# Fitting a nanobody to the polar strands of a YgdI/YgdR-like domain

A surface rich in threonines and charged side chains is hard to grip. Its polar groups are already well served by water, and a binder has to make up for the hydrogen bonds it displaces. That is the problem posed by this site on the lipoprotein YgdI/YgdR-like SH3-like domain-containing protein from Oceanospirillales, a patch of strands and loops with only a few hydrophobic side chains.

Target sequence: MKPLYLAAIAATVLLTGCASPHIITMKDGRTIATQDAPEMNDDGFYEYETPEGSDASVNGSEVLEINEK

Starting nanobody: QVQLQESGGGLVQAGGSLRLSCAASGRSFSDYFFGWYRQAPGKEREFVATIILLGGTIYADSVKGRFTISRDNAKNTVYLQMNSLKPEDTAVYYCAALHFLITDIPFTKESAYSYWGQGTQVTVSS

Predicted complex (target, then binder):
Amino acid sequence: MKPLYLAAIAATVLLTGCASPHIITMKDGRTIATQDAPEMNDDGFYEYETPEGSDASVNGSEVLEINEK
Amino acid sequence: QVQLQESGGGLVQAGGSLRLSCAASGRSFSDYFFGWYRQAPGKEREFVATIILLGGTIYADSVKGRFTISRDNAKNTVYLQMNSLKPEDTAVYYCAALHFLITDIPFTKESAYSYWGQGTQVTVSS
Repeated sequence: MKPLYLAAIAATVLLTGCASPHIITMKDGRTIATQDAPEMNDDGFYEYETPEGSDASVNGSEVLEINEK
Repeated sequence: QVQLQESGGGLVQAGGSLRLSCAASGRSFSDYFFGWYRQAPGKEREFVATIILLGGTIYADSVKGRFTISRDNAKNTVYLQMNSLKPEDTAVYYCAALHFLITDIPFTKESAYSYWGQGTQVTVSS
């Protein structure tokens, strides 16, 4: 197994120990619960984890506010 | 629980301005979305404006550019500044509150809101 893969696995395990729930409030009136802090990607989308553990994203231009729970 | 009381309504000439206030009593004012709704005689209550936790706002198209919603968390008060008033703006104006964790329904829908004031009359004469 290459050393880079071991380092990546270790970093991932460390991050999974910290939940940081947020609420994304959308311009269309929806609110979206997350398990983590949403993070903006290079394409302008916020990436986040749903409460069910799935990966999801929303267009950052449609977000009104993001609040920590 | 939150209790809401509107004030500042009255009679004003078309083109004039009024500022409505909504005083909130109870706990955790800063955790609520606040909205203004209005109801003209014989009509359904309609959305006017909403302000969310950090000051984000949404307006009905009919009031954009003329009305401004704001909140003062230190004074537990929400405001609606109404400029360039028209006779069509005549209605009872209601303040409403929604706790941000209890938002299963879009916050621009009146059915999302759990707490309501008793309303204040605004009359715009031509």

All structures and effects here are computed rather than measured, with each outcome drawn from a comparison of predicted interfaces. Each step mutates the incumbent, the best design so far. Residues are numbered sequentially along each chain, not by an antibody scheme, and CDR1, CDR2 and CDR3 are the nanobody's binding loops.

Step 1. The mutation p.Leu54Ile moves a side-chain branch closer to the backbone in CDR2. The starting design has no reliable placement on the target, so its residues have no contacts to report. With this change, predicted affinity decreases. The variant cannot be placed reliably either, which leaves the loss unexplained.

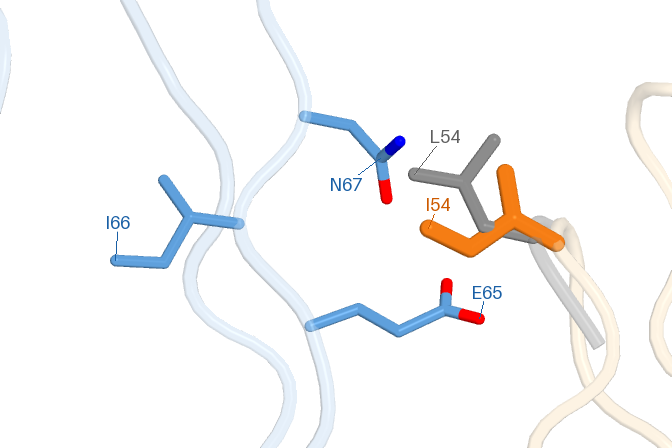
Close-up of p.Leu54Ile, with the old side chain in gray, the new one in orange, and target Glu65, Ile66 and Asn67 in blue. Dashes in these pictures mark polar contacts in a single prediction; the text follows the consensus of the predictions, so the two can differ.

Step 2. Also in CDR2, p.Ile58Trp puts a large aromatic group in place of an isoleucine with no assigned partner. When binding is modelled for this variant, the result is a loss relative to the incumbent. Its position on the target remains too uncertain to say why.

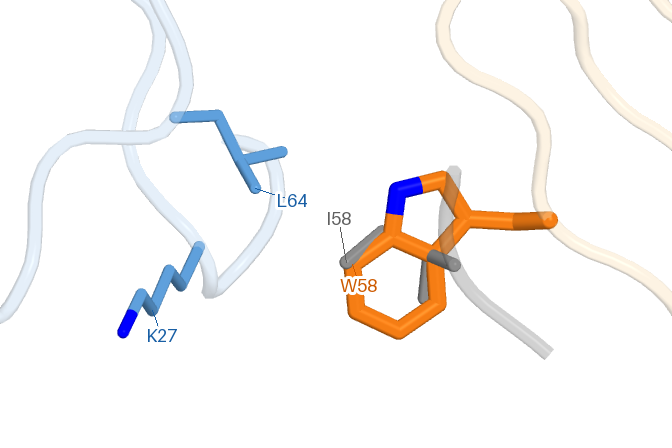
The p.Ile58Trp mutation with target Lys27 and Leu64.

Step 3. Next, p.Ile52Tyr gives CDR2 a ring and a hydroxyl where the old contacts are unknown. The model estimates that this diminishes binding. No dependable pose emerges, so excess bulk is only a guess at the cause.

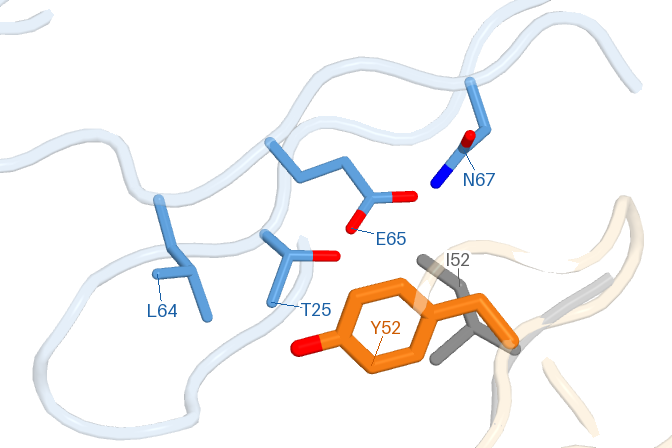
The p.Ile52Tyr mutation, with the old binder laid onto the new pose, beside target Thr25, Leu64, Glu65 and Asn67.

Step 4. At the same position, p.Ile52Arg introduces a long, positively charged side chain. Applied to this binder, it is predicted to be detrimental to binding. The site has acidic residues that could pair with arginine, but the complex stays unresolved and no such pairing can be established.

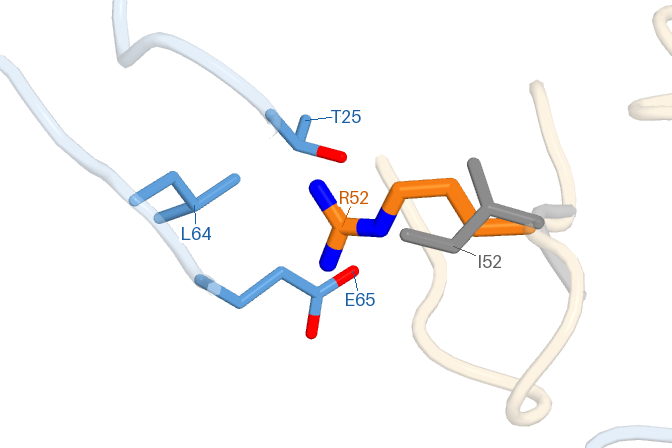
The p.Ile52Arg mutation with target Thr25, Leu64 and Glu65.

Step 5. In CDR3, p.Phe107Pro exchanges an aromatic residue, its partners undefined, for one that restricts the backbone. Predicted affinity stays about where it was, and the starting design remains the incumbent. With neither version docked convincingly, the tie says little about what this position needs.

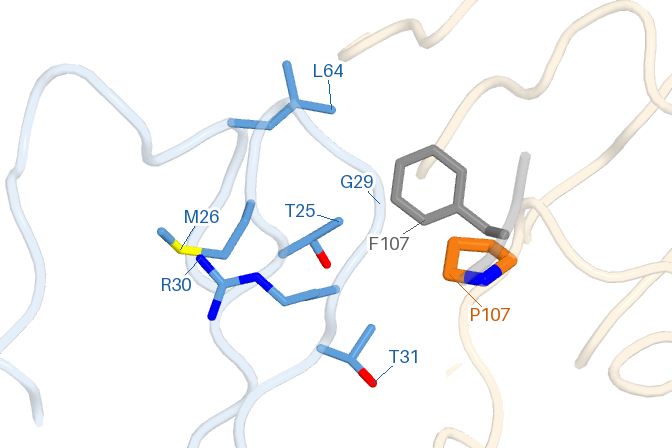
The p.Phe107Pro mutation with target residues including Thr25, Gly29 and Thr31.

Step 6. Back in CDR2, p.Ile52Thr keeps the branched shape of the unplaced isoleucine but shortens it and adds a hydroxyl. The computed result for binding is a large gain, and this variant becomes the incumbent. The nanobody now has a well-defined pose, in which its Thr52 rests against target Glu65 and hydrogen bonds to it. Since tyrosine and arginine can also donate hydrogen bonds, the likely advantage is a donor on a compact side chain.

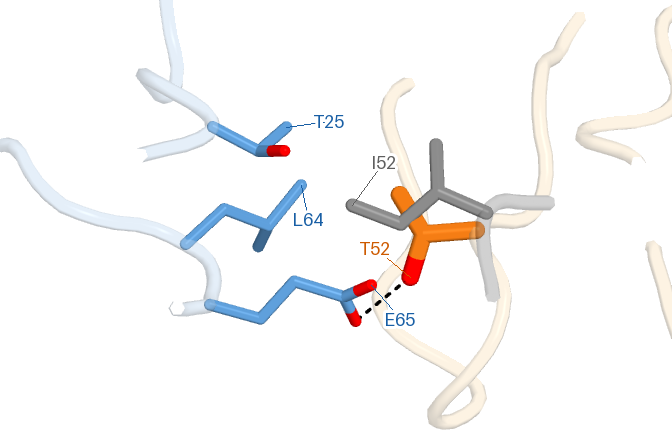
The p.Ile52Thr mutation with target Thr25, Leu64 and Glu65.

Step 7. The mutation p.Phe33Thr removes a CDR1 ring that lies against target Thr25. By the model's estimate, binding is greatly diminished. The defined pose disappears, perhaps because threonine is too short to fill the space between this loop and the target strand.

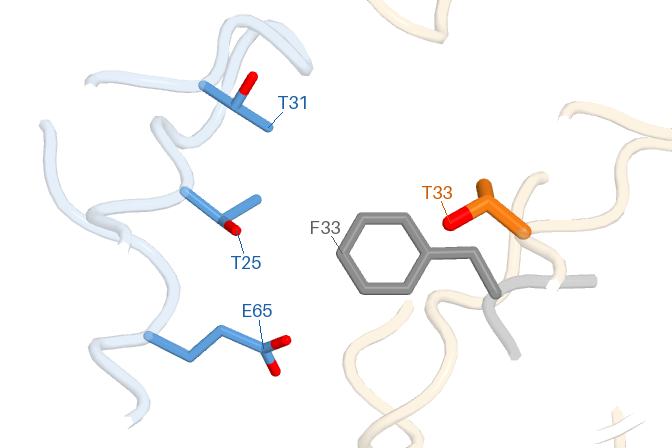
The p.Phe33Thr mutation with target Thr25, Thr31 and Glu65.

Step 8. In CDR3, p.Pro106Asp replaces a proline that touches target Gly29 with a more flexible, acidic residue. The change is predicted to harm binding. The aspartate only grazes target Asp28 and Gly29. Meanwhile, binder Thr103 shifts from target Thr31 to Ala33, and binder Asp104 gains backbone hydrogen bonds with target Thr31. Lost packing, or repulsion from target Asp28, may outweigh those new bonds.

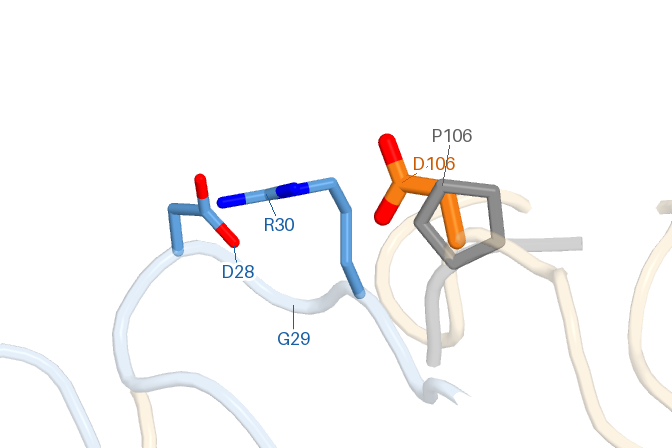
The p.Pro106Asp mutation with target Asp28, Gly29 and Arg30.

Step 9. With p.Gly56Ile, a branched side chain appears at a CDR2 position that just brushes target Glu65. Affinity is expected to fall sharply. The binder no longer settles into a clear pose. Glycine permits tight spaces and unusual backbone angles, and this loop may depend on either.

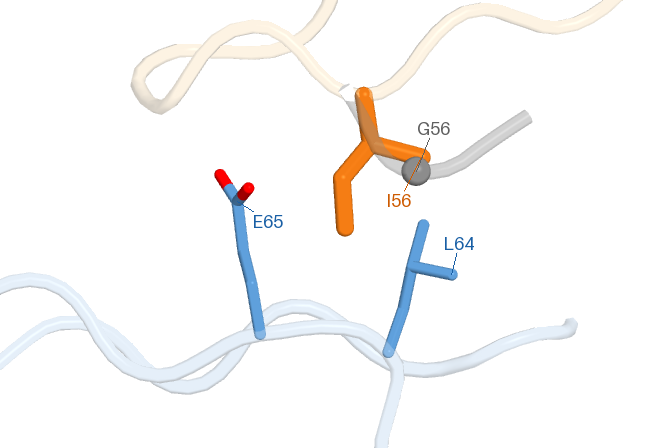
The p.Gly56Ile mutation with target Leu64 and Glu65.

Step 10. The CDR3 mutation p.Leu101Glu places a negative charge where leucine leans on target Lys69. Modelled binding shows a large loss against the incumbent. There is no trustworthy pose, and thus no evidence of a salt bridge. Lysine has a long hydrocarbon stem below its charged tip, and the leucine may be useful because it covers that stem.

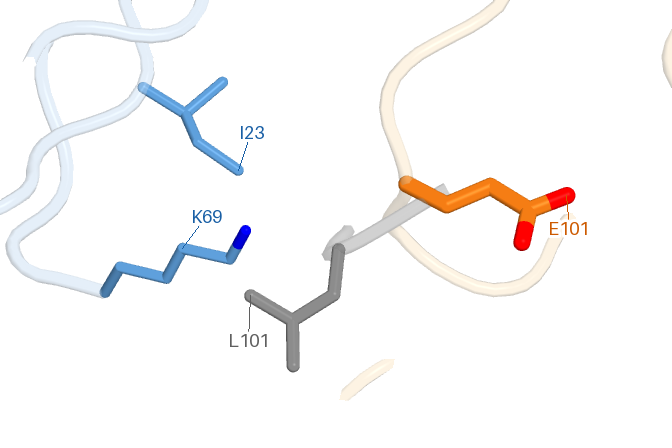
The p.Leu101Glu mutation with target Ile23 and Lys69.

Step 11. The mutation p.Phe107Leu trims a CDR3 residue that contacts target Thr25 and Gly29 and shares a backbone-to-backbone hydrogen bond with the latter. The model estimates a large boost to binding, so this mutation joins p.Ile52Thr in the incumbent. Binder Leu107 keeps the hydrogen bond and sits against target Gly29 and Thr31. Around it, binder Pro106 moves from target Gly29 to Arg30, while binder Phe33 and Ile58 give up target Thr25 and Lys27, respectively. A smaller hydrophobic side chain plausibly lets the loops seat better together.

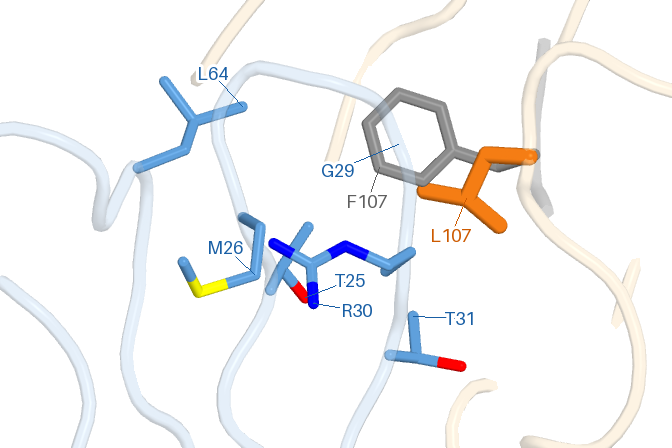
The p.Phe107Leu mutation with target residues including Thr25, Gly29, Arg30 and Thr31.

Step 12. Two mutations come together, p.Phe33Tyr and p.Leu53Val. In the incumbent, Phe33 meets target Thr31, while Leu53 in CDR2 lies against target Asn67 and makes a backbone hydrogen bond to target Glu65. The pair is predicted to be strongly detrimental to binding. The tyrosine keeps the ring's contact and adds a hydrogen bond to target Thr25, and binder Leu54 picks up target Asn67. The valine, however, hardly reaches either former partner. That retreat may explain the loss, though this step cannot separate the two mutations.

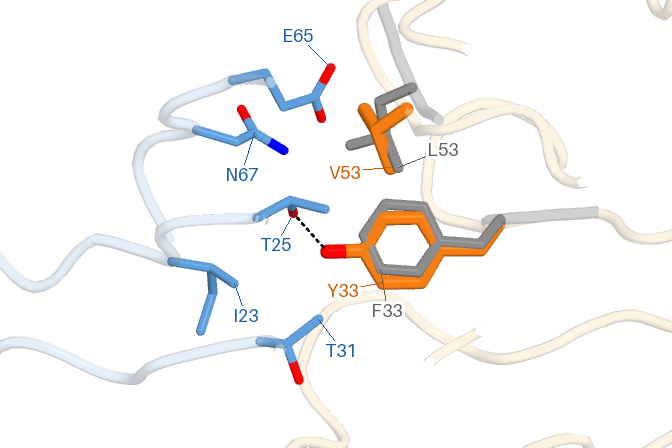
The p.Phe33Tyr and p.Leu53Val mutations with target Ile23, Thr25, Thr31, Glu65 and Asn67.

Step 13. Together, p.Ile58Ser and p.Leu107Thr make two hydrophobic residues smaller and polar. The isoleucine contacts target Leu64, and the leucine contacts target Gly29 and Thr31. Under this double change, predicted affinity drops steeply. The pose becomes uncertain, which would fit a loss of nonpolar packing at either position or both.

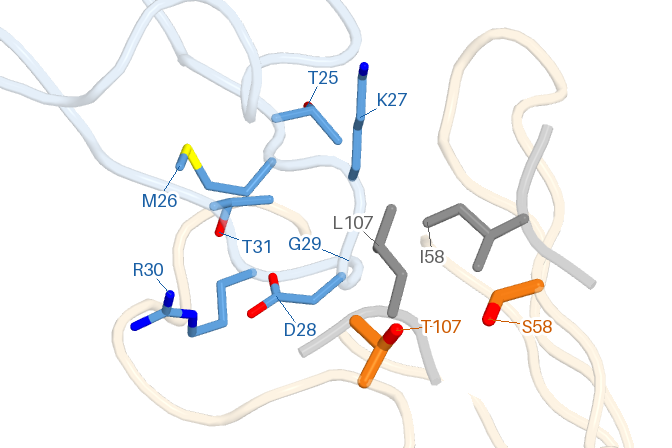
The p.Ile58Ser and p.Leu107Thr mutations with the target stretch from Thr25 to Thr31.

Step 14. The pair p.Ile58Met and p.Pro106Leu keeps both positions nonpolar while reshaping residues that touch target Leu64 and Arg30, respectively. In the binding prediction, the variant falls far behind the incumbent. The methionine meets target Gly29 instead of Leu64, and the new leucine covers target Gly29 and Arg30. Binder Thr103 and Asp104 rearrange as in step 8. Both replacements of this proline thus accompany the same shift, hinting that it holds CDR3 in shape, although the methionine may share the blame.

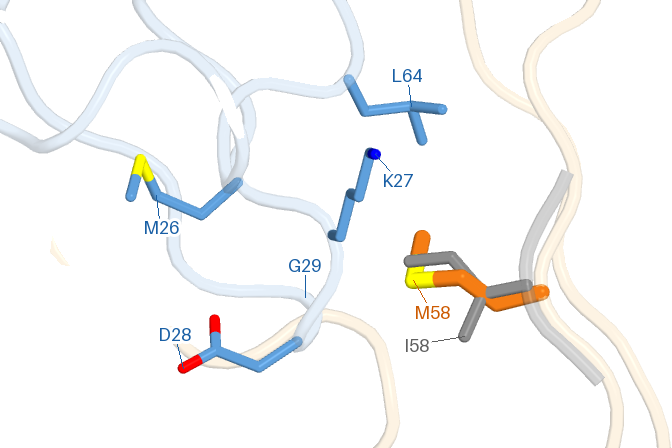
The p.Ile58Met mutation with target residues including Lys27, Gly29 and Leu64.

Step 15. Here p.Phe33Glu puts an acid in place of the ring on target Thr31, and p.Leu53Trp enlarges the residue beside target Glu65 and Asn67. The model estimates much weaker binding. No reliable pose remains. Burying a charge and crowding CDR2 are both possible causes.

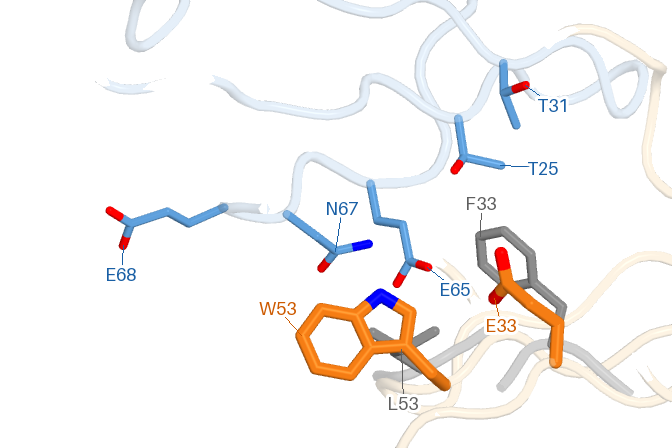
The p.Phe33Glu and p.Leu53Trp mutations with target Thr25, Thr31, Glu65, Asn67 and Glu68.

Step 16. This time p.Phe33Tyr is paired with p.Asp104Gly. The phenylalanine rests on target Thr31, whereas the CDR3 aspartate has no consistent target partner. The combination is predicted to benefit binding, and both mutations pass into the incumbent. Binder Tyr33 stays on target Thr31 and hydrogen bonds to target Thr25. Binder Gly104 makes a backbone hydrogen bond to target Thr31, and binder Thr52 gains contact with target Leu64. Glycine may let the loop approach while the tyrosine hydroxyl satisfies a polar partner, but neither mutation is tested alone.

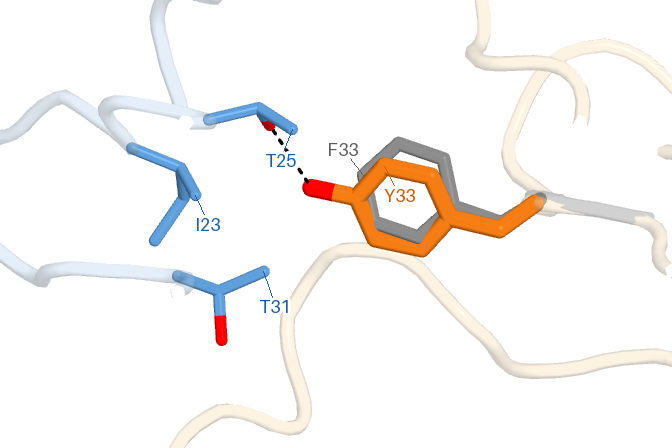
The p.Phe33Tyr mutation with target Ile23, Thr25 and Thr31.

Step 17. The mutation p.Leu53Thr offers a hydroxyl where leucine packs against target Asn67 and makes its backbone hydrogen bond to target Glu65. Affinity is expected to decrease greatly. The threonine does hydrogen bond to target Asn67, but binder positions 53 and 54 both lose their backbone bonds to target Glu65. Binder Tyr33 and Thr52 also lose their packing against target Thr31 and Leu64, respectively. Leucine seems to support a wider network, a reading consistent with the valine and tryptophan variants.

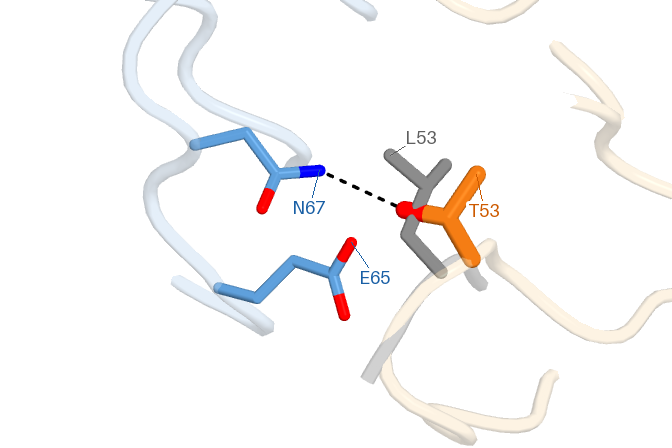
The p.Leu53Thr mutation with target Glu65 and Asn67.

Step 18. In CDR2, p.Thr57Pro stiffens a position that only skims target Leu64. Computed binding is roughly level with the incumbent, which is retained. The proline makes the same glancing contact, while binder Thr52 gains target Thr25 and binder Leu53 loses its packing against target Asn67. These shifts may offset each other.

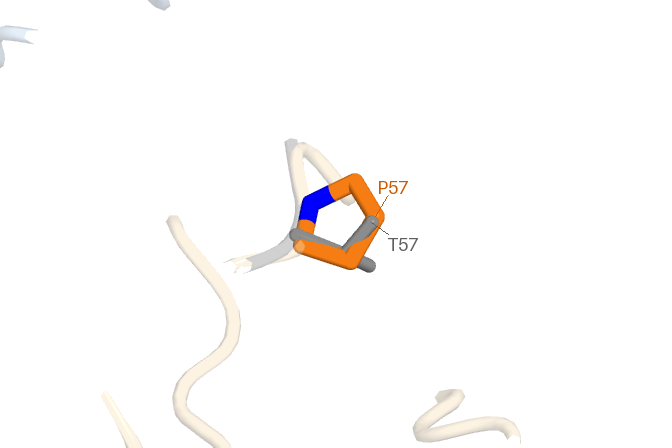
The p.Thr57Pro mutation, with no target residue close enough to be drawn.

Step 19. In CDR3, p.Phe100Ser removes a ring that spans target Ile23, Asn67 and Lys69, and p.Ile105Pro replaces a residue in faint contact with target Thr31. Applied together, they are predicted to be highly detrimental to binding. The serine merely brushes target Ile23, and the proline has no lasting contact. Binder Pro106 gains target Gly29, but binder Thr52 and Thr103 lose target Leu64 and Ile23, respectively, and binder Gly104 loses its hydrogen bond. The missing ring is a plausible cause, as is a proline distorting the loop.

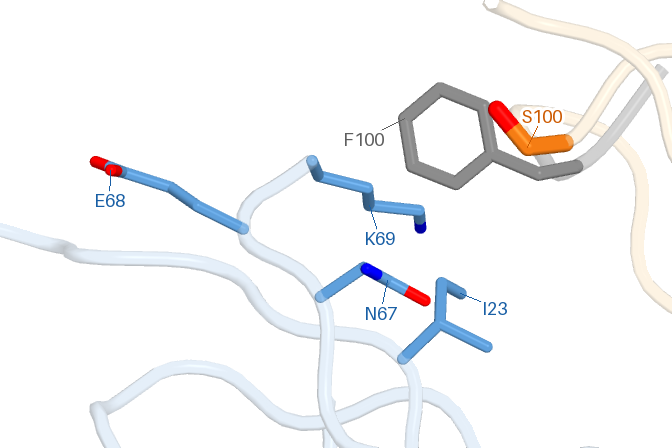
The p.Phe100Ser mutation with target Ile23, Asn67, Glu68 and Lys69.

The best design overall is that of step 16, carrying p.Phe33Tyr, p.Ile52Thr, p.Asp104Gly and p.Phe107Leu. Its predicted binding is far better than that of the starting nanobody, and its interface is modelled with confidence.

Final sequence: QVQLQESGGGLVQAGGSLRLSCAASGRSFSDYYFGWYRQAPGKEREFVATITLLGGTIYADSVKGRFTISRDNAKNTVYLQMNSLKPEDTAVYYCAALHFLITGIPLTKESAYSYWGQGTQVTVSS

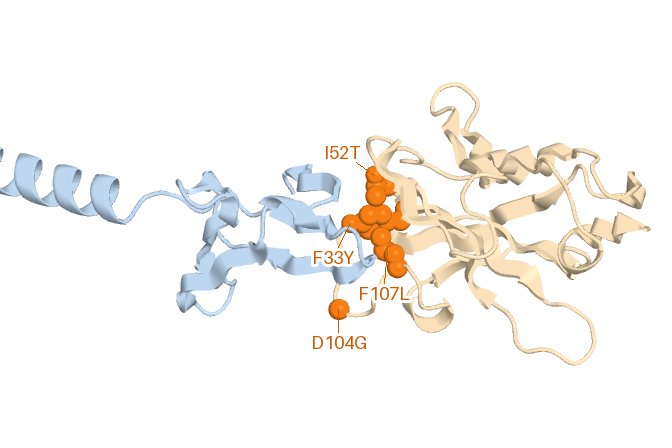
The whole final complex, with the target in pale blue, the binder in pale orange, and side chains that differ from the start as orange spheres.

What does this target want from a binder? The predictions favor well-placed hydrogen bonds surrounded by closely fitting nonpolar side chains. In CDR2, that means a compact donor, threonine, at position 52 facing target Glu65, with leucines at 53 and 54 making backbone bonds to the same glutamate. Glycine is preferred to isoleucine at binder position 56, and isoleucine at 58 covers target Leu64.

In CDR1, the predictions favor an aromatic ring at position 33, where tyrosine reaches both target Thr25 and Thr31. In CDR3, the best design uses Phe100, Leu101 and Thr103 to cover target Ile23, Thr31, Asn67 and Lys69. It also places Gly104 beside target Thr31 and Pro106 against target Arg30, and it does much better with leucine than phenylalanine at position 107, bonded through the backbone to target Gly29.

The predictions argue against long or bulky side chains at binder position 52, short or acidic ones at 33, replacing the leucine at 53, and acids at 101 or 106. Even on this polar surface, they favor a new hydrogen bond only when the packing around it survives.